Scientist: The target is the FHA domain-containing protein FhaB from the Terrabacteria group, possibly just one domain of it, and the binder is a nanobody.

Target sequence: MDTSRGQIIVQLQGATVQTVDLTADSLTIGRVPDNGLVLPIPPVSRHHAELRLTAQGPVITDLGSTNGTYVGGVRLVAHQEFPLIPGIPVQIGPFVLTYSPT

Starting nanobody: QVKLQESGGGLVQPGGSLRLSCASSVPIFRLYVTGWYRQAPGKQRELVAGIFSNGMTFYADSVKGRFTISRDDAKNTVFLQMNSLTTEDTAVYYCNALGEEGGEDRNYWGQGTQVTVSS

The predicted pose of the binder on its target:
Amino acid sequence: MDTSRGQIIVQLQGATVQTVDLTADSLTIGRVPDNGLVLPIPPVSRHHAELRLTAQGPVITDLGSTNGTYVGGVRLVAHQEFPLIPGIPVQIGPFVLTYSPT
Amino acid sequence: QVKLQESGGGLVQPGGSLRLSCASSVPIFRLYVTGWYRQAPGKQRELVAGIFSNGMTFYADSVKGRFTISRDDAKNTVFLQMNSLTTEDTAVYYCNALGEEGGEDRNYWGQGTQVTVSS
């Protein structure tokens, strides 16, 4: 069974620029190419955040980024896991990330 | 202040090709992302393609495999090569860039260039 555990839809200025299927247990997010999700602009830290798939769903952790990771407009505490909630936008720099469980 | 100027639009037959250019008043590598949107009459403006400062590209599904975005950093110019054109590609094409100005992200638009695909 090849079952995706959902997608991350990445938008910039309202346009979808990437869609990432959630098939691995973790996904790093950052400006540099060694991340699983590359957001290649200066407002994004080199290793900005990490998404981890848990039995209860995906969680996101800010990795001490310079400009922060925001969920629903609220800045995350660095190094603390926060659940990704469908329909609630995550902001990293000018990018908006949305979790779609289907 | 960043200024963008499109050129290269025109009339082309179905199956034909055109190359659009977007000249920037600043080096392209100083812009976070530069790209192309299009708007057909009565429709909302939609993404066509974009290129990040690091060279990574992205495309709307409707143009993948037919359109190629590229840049010439020495000329401060981004190009859109459009092949295998159909009447569905008829639109005004706008150059767009996202950059930083005065500590804030800023969105810049060109004036647009008309592309008409008609037999």

Where is the site?

Colleague: It spans target strand residues L12, A15, T16, V17, V38 and F95, and loop residues Q13, P40, I41, P42, P43 and P94. Numbering runs sequentially along each chain, without an antibody scheme. All structures and effects here come from comparing computed models, not from measurement.

Scientist: The first step combines F52I, M56I and F58M in the binder's CDR2. F52 rests on target P40, I41 and F95, M56 on P40, and F58 on V17. Is that bad news for predicted binding?

Colleague: Yes, very bad, and no reliable binding pose emerges. Losing two aromatic rings may cost packing, but no single substitution can be blamed.

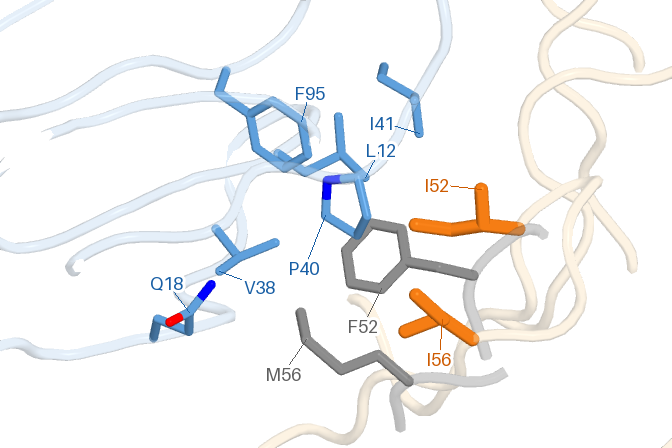
F52I and M56I near target P40, I41 and F95, with old side chains gray, new ones orange and target residues blue. Each close-up shows one of several predicted models, with close polar atoms joined by dashes; only those that persist from model to model count as bonds in the text.

Scientist: How does L31Y affect the computed favourability of binding? This CDR1 leucine has no consistent target contact.

Colleague: It drops sharply, leaving the pose uncertain. The contacts don't explain why.

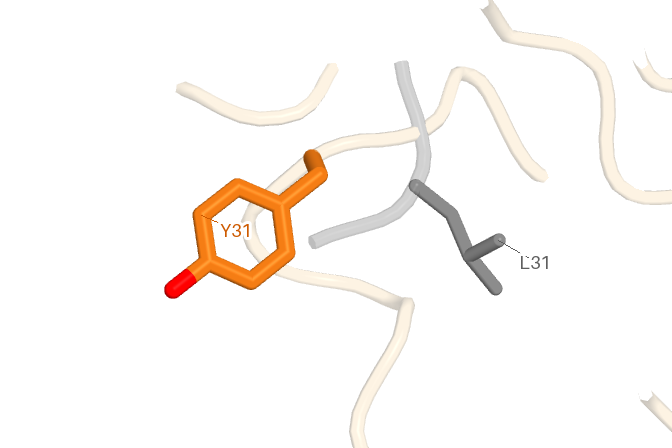
L31Y laid onto the earlier design's pose, with no target residue close enough to draw.

Scientist: CDR1's V33 touches target L12. Does V33I make a weaker binder in the model?

Colleague: Yes, much weaker, with no dependable pose. The substitution adds just one carbon, so space here may be tight.

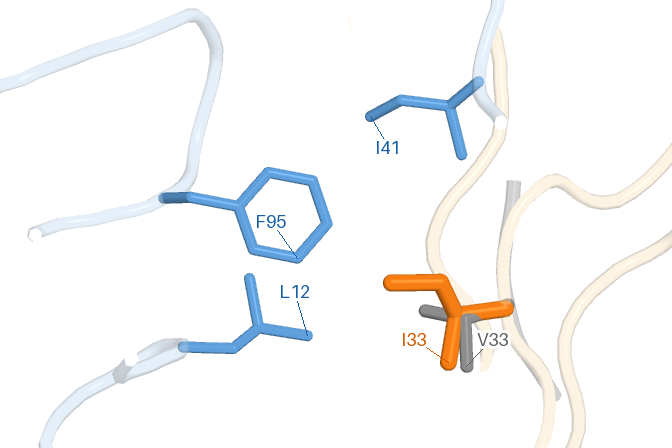
V33I near target L12, I41 and F95.

Scientist: CDR2's N54 lies against target P40. Is N54Y bad news in the prediction?

Colleague: Very much so, and the nanobody can't be placed with confidence. A large ring may not fit beside that proline.

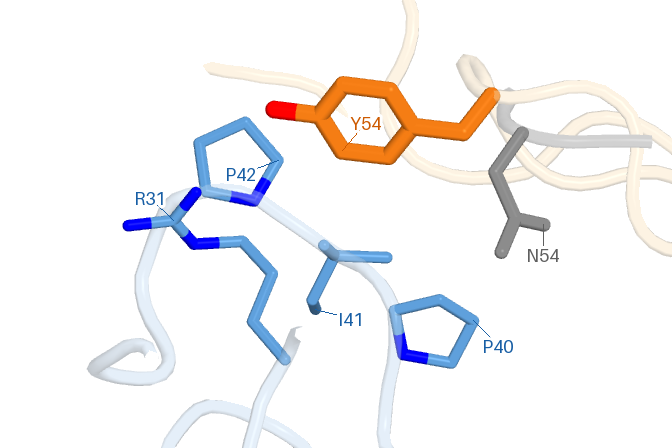
N54Y near target P40, I41 and P42.

Scientist: What do F52Y, S53G and F58Y together do to predicted favourability? The binder's rings cover target P40, I41, F95 and V17, while S53 only grazes P40.

Colleague: It goes down, and the pose is unresolved. Glycine might loosen CDR2, though this step can't separate that from the added hydroxyls.

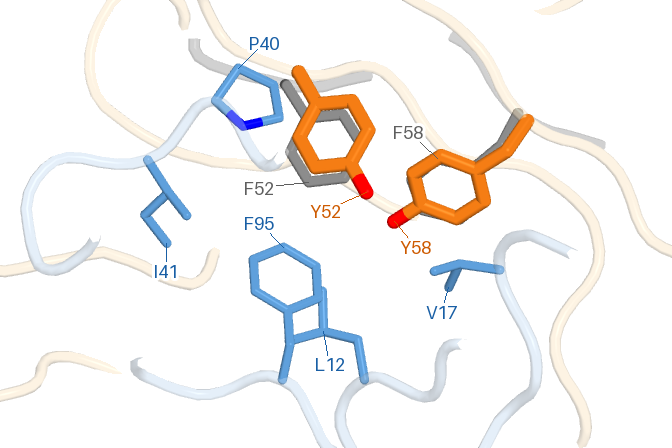
F52Y and F58Y near target V17, P40, I41 and F95.

Scientist: Next come F52M, L98E and N107Q. F52 covers target P40, I41 and F95; in CDR3, L98 meets target L12 and P94, and N107 hydrogen-bonds to Q13. Is the binder expected to be weaker?

Colleague: Far weaker, with no trustworthy pose. A charge between nonpolar residues could be costly, as could the lost ring or the longer amide.

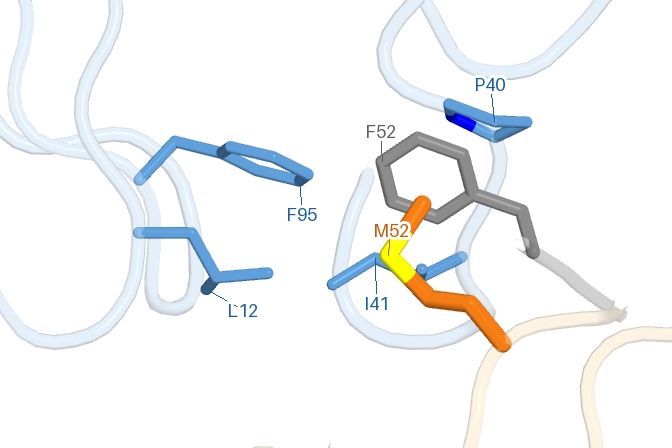
F52M near target L12, P40, I41 and F95.

Scientist: And Y32F, F52R and N107S? CDR1's Y32 lies along target I41, P42 and P43, with F52 and N107 placed as before. Bad news for modelled binding?

Colleague: Yes, severely, and no clear pose forms. Arginine seems ill suited to a nonpolar patch, but the other substitutions may contribute.

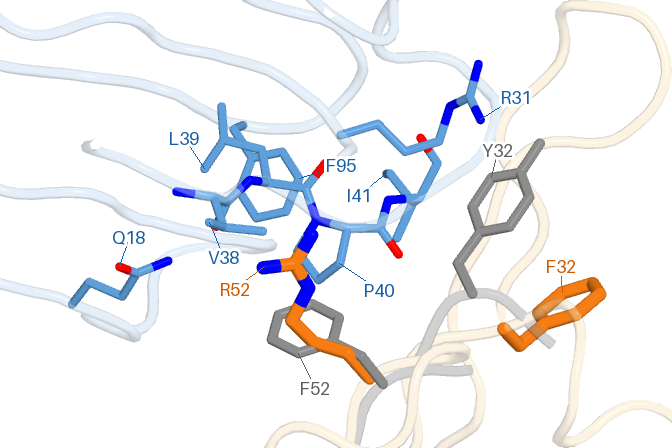
F52R and Y32F laid onto the earlier design's pose, near target P40, I41 and F95.

Scientist: CDR3's D105 just brushes target P43 and P94. How does predicted favourability respond to D105M?

Colleague: It is essentially unaffected. Methionine settles against both prolines, but the binder's framework Y37 loses contact with target A15, perhaps cancelling the gain. The starting design remains the running best.

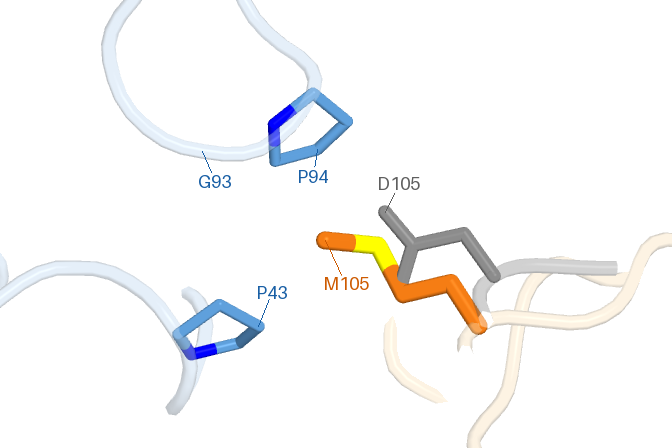
D105M near target P43 and P94.

Scientist: Do N54K, D105G and N107Y weaken the modelled binder? The original residues touch target P40, skim P43 and P94, and hydrogen-bond to Q13, respectively.

Colleague: Yes, greatly, and the pose is in doubt. A long charged side chain, a looser loop or a bulky ring by Q13 could each be responsible.

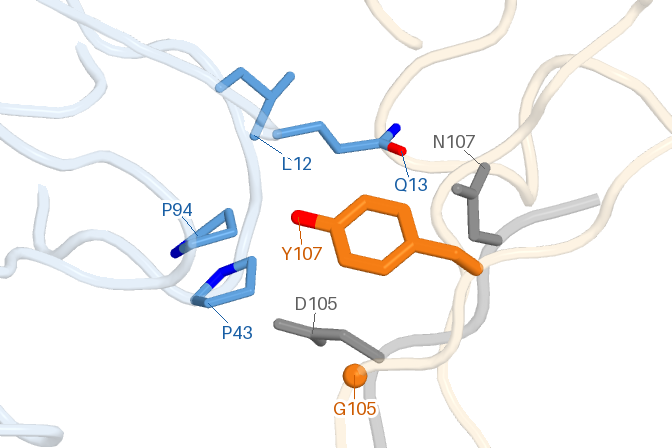
N107Y and D105G near target Q13, P43 and P94.

Scientist: Is F58E, replacing the binder's ring on target V17, bad news for computed binding?

Colleague: Very bad, with no convincing pose. Glutamate probably covers valine poorly, and its charge is costly to take out of water.

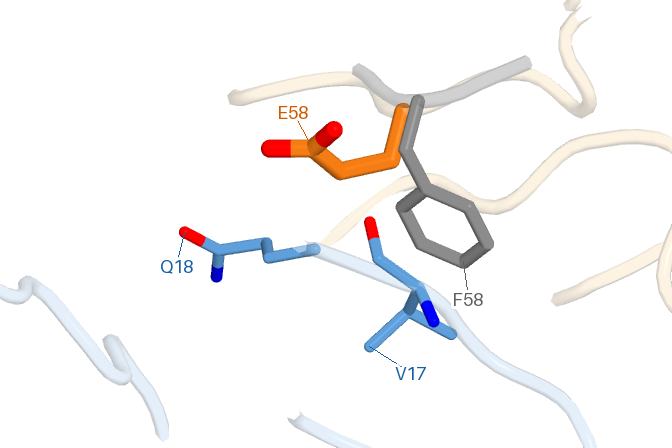
F58E near target V17 and Q18.

Scientist: Where does D105P take predicted favourability, given the aspartate's faint contact with target P43 and P94?

Colleague: Down. The proline keeps no lasting target contact, and its rigid backbone may distort CDR3.

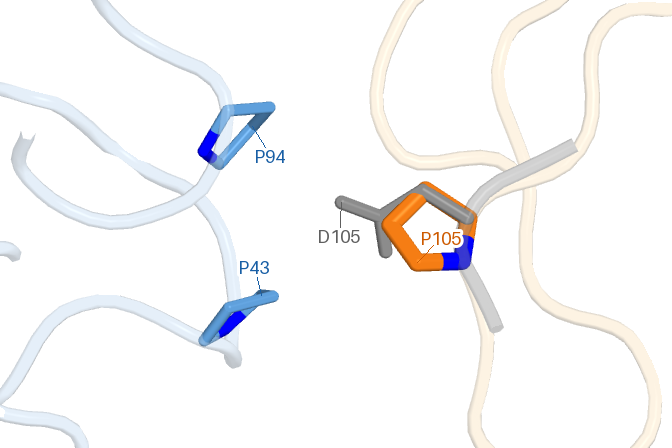
D105P near target P43 and P94.

Scientist: Does F52E alone give a weaker predicted binder? It replaces the ring on target P40, I41 and F95.

Colleague: Yes, by a wide margin, and no firm pose appears. That nonpolar cluster likely offers a carboxylate nothing to pair with.

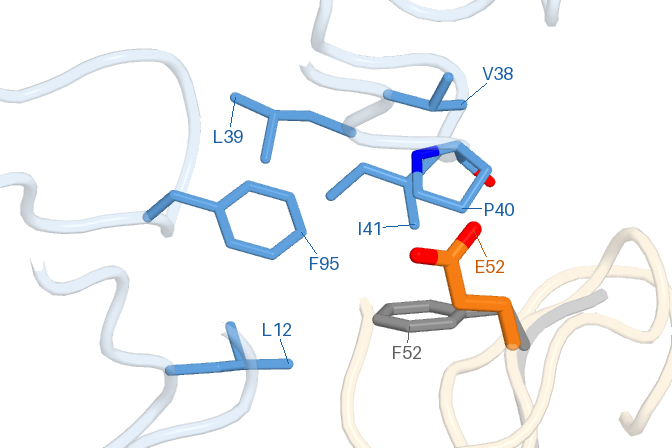
F52E laid onto the earlier design's pose, near target P40, I41 and F95.

Scientist: Is F52Y alone, at that same contact with P40, I41 and F95, bad news in the model?

Colleague: No, it's good news, and it becomes the running best. Tyrosine keeps all those contacts, presumably because the ring survives, though they don't reveal what the hydroxyl adds. The earlier loss with F52Y therefore seems to involve S53G or F58Y.

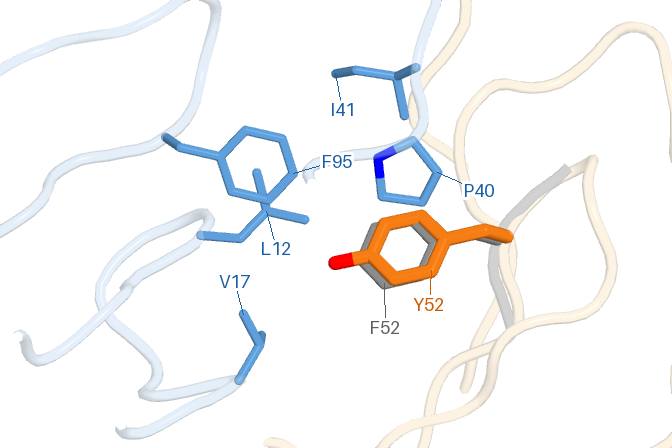
F52Y near target P40, I41 and F95.

Scientist: With Y52 in place, how does Y32Q affect computed favourability? The binder's Y32 spans target I41, P42 and P43.

Colleague: It falls steeply. Glutamine reaches I41 and P42 but loses P43. Prolines pack well against aromatic faces, which a slim polar side chain probably can't replace.

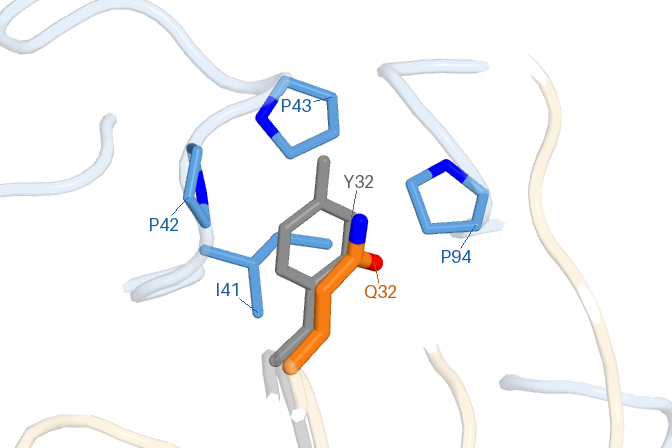
Y32Q near target I41, P42 and P43.

Scientist: Does Y32W, replacing the same tyrosine on I41, P42 and P43, make a weaker binder in the prediction?

Colleague: Not weaker; stronger, in fact, so W32 joins Y52 in the running best. Tryptophan touches the same residues, and its broader face may cover them more fully.

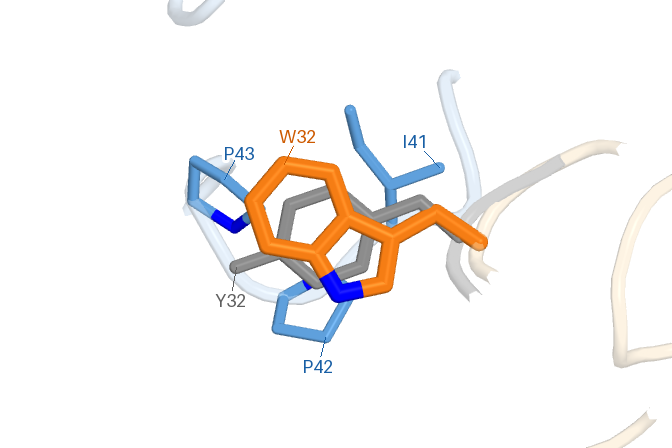
Y32W near target I41, P42 and P43.

Scientist: Now Y52M, N54I and N96H. Y52 sits on target P40, I41 and F95, N54 on P40, and CDR3's N96 hydrogen-bonds to Q13 in the running best. Bad news for predicted binding?

Colleague: Yes, very, with no credible pose. Every variant lacking a ring at binder position 52 has fared badly, although the other two substitutions could also matter here.

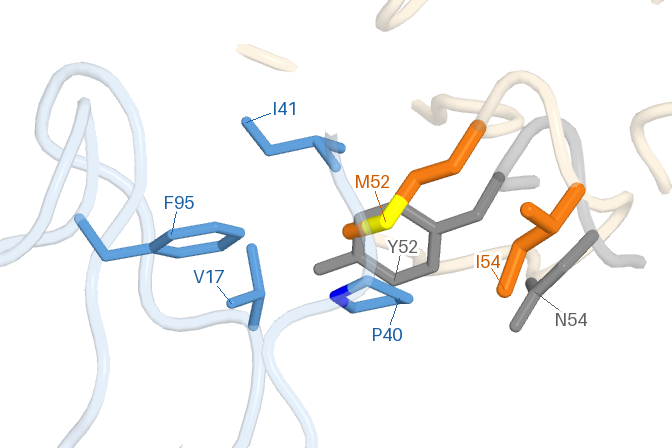
Y52M and N54I near target P40, I41 and F95.

Scientist: How do N54V, F58Y and D105M affect modelled favourability? N54 touches target P40 and F58 touches V17, while D105 now has no regular contact.

Colleague: It goes up, and all three enter the running best. V54 stays on P40, Y58 stays on V17, and M105 reaches P94. Extra nonpolar packing on prolines may help, but the credit can't be divided, and D105M alone was neutral earlier. With Y52 and Y58 tolerated together, S53G becomes the likeliest cause of that earlier loss.

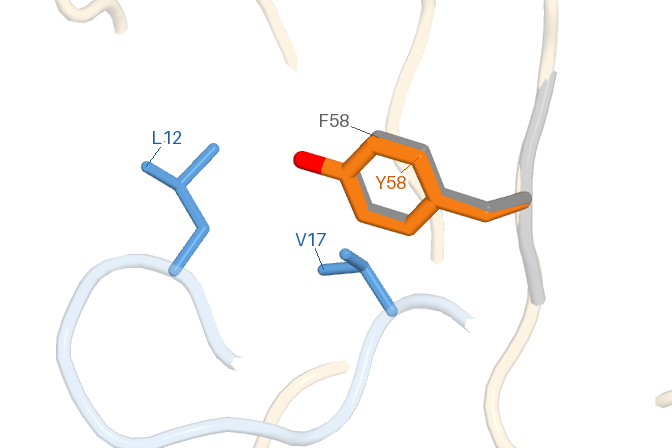
F58Y near target L12 and V17.

Scientist: The binder's N107 hydrogen-bonds to target Q13. Is N107D expected to make it weaker?

Colleague: Not weaker, just about equivalent, so N107 stays. Aspartate only grazes Q13, which suggests that this hydrogen bond contributes little.

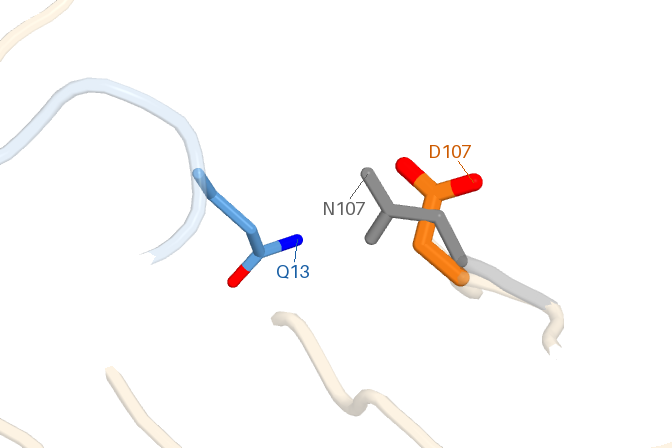
N107D near target Q13.

Scientist: The binder's V33 now makes only glancing contact with target L12. Is V33W bad news for computed binding?

Colleague: Yes, very bad. Tryptophan presses on L12 and V17, and binder Y58 gains a hydrogen bond to the backbone of target T16, but binder L98 loses L12. The bulk probably displaces useful packing, consistent with the crowding suspected for isoleucine.

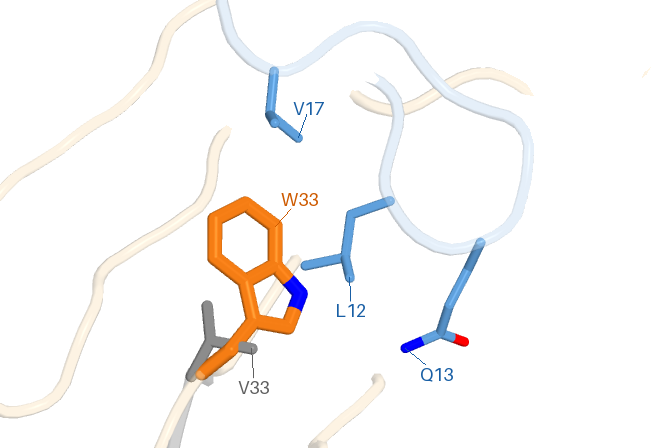
V33W near target L12, Q13 and V17.

Scientist: Which design is best overall?

Colleague: The one carrying Y32W, F52Y, N54V, F58Y and D105M. It is predicted to bind far better than the start, with a confidently modelled interface.

Final nanobody: QVKLQESGGGLVQPGGSLRLSCASSVPIFRLWVTGWYRQAPGKQRELVAGIYSVGMTYYADSVKGRFTISRDDAKNTVFLQMNSLTTEDTAVYYCNALGEEGGEMRNYWGQGTQVTVSS

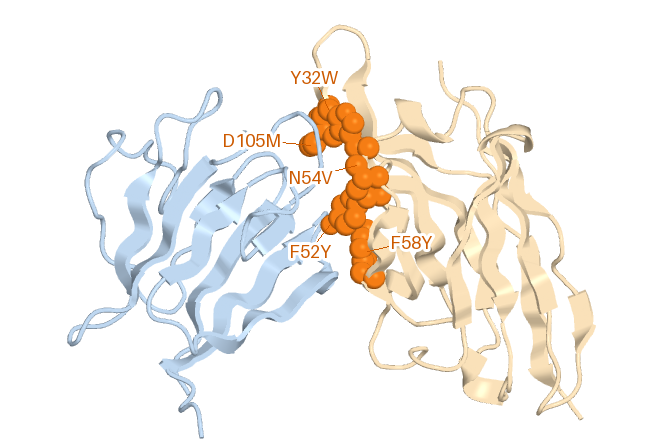
The final complex, with the target pale blue, the binder pale orange and side chains that differ from the start as orange spheres.

Scientist: So what does this target want from a binder?

Colleague: The predictions favor aromatic faces on its proline-rich, nonpolar surface: tryptophan at binder position 32 over target I41, P42 and P43, tyrosine at 52 over P40, I41 and F95, and a ring at 58 over V17. Nonpolar side chains surround these, with V54 on target P40, M56 on V38 and P40, L98 on L12 and P94, M105 on P94 and framework L47 on A15, though their individual benefits aren't established. Binder position 107, beside target Q13, accepts asparagine or aspartate.

The models disfavor glutamate at binder positions 52 and 58, glutamine at 32, tyrosine at 31 or 54, and proline at 105. They also favor keeping the small valine at 33, where both larger side chains bring heavy predicted losses.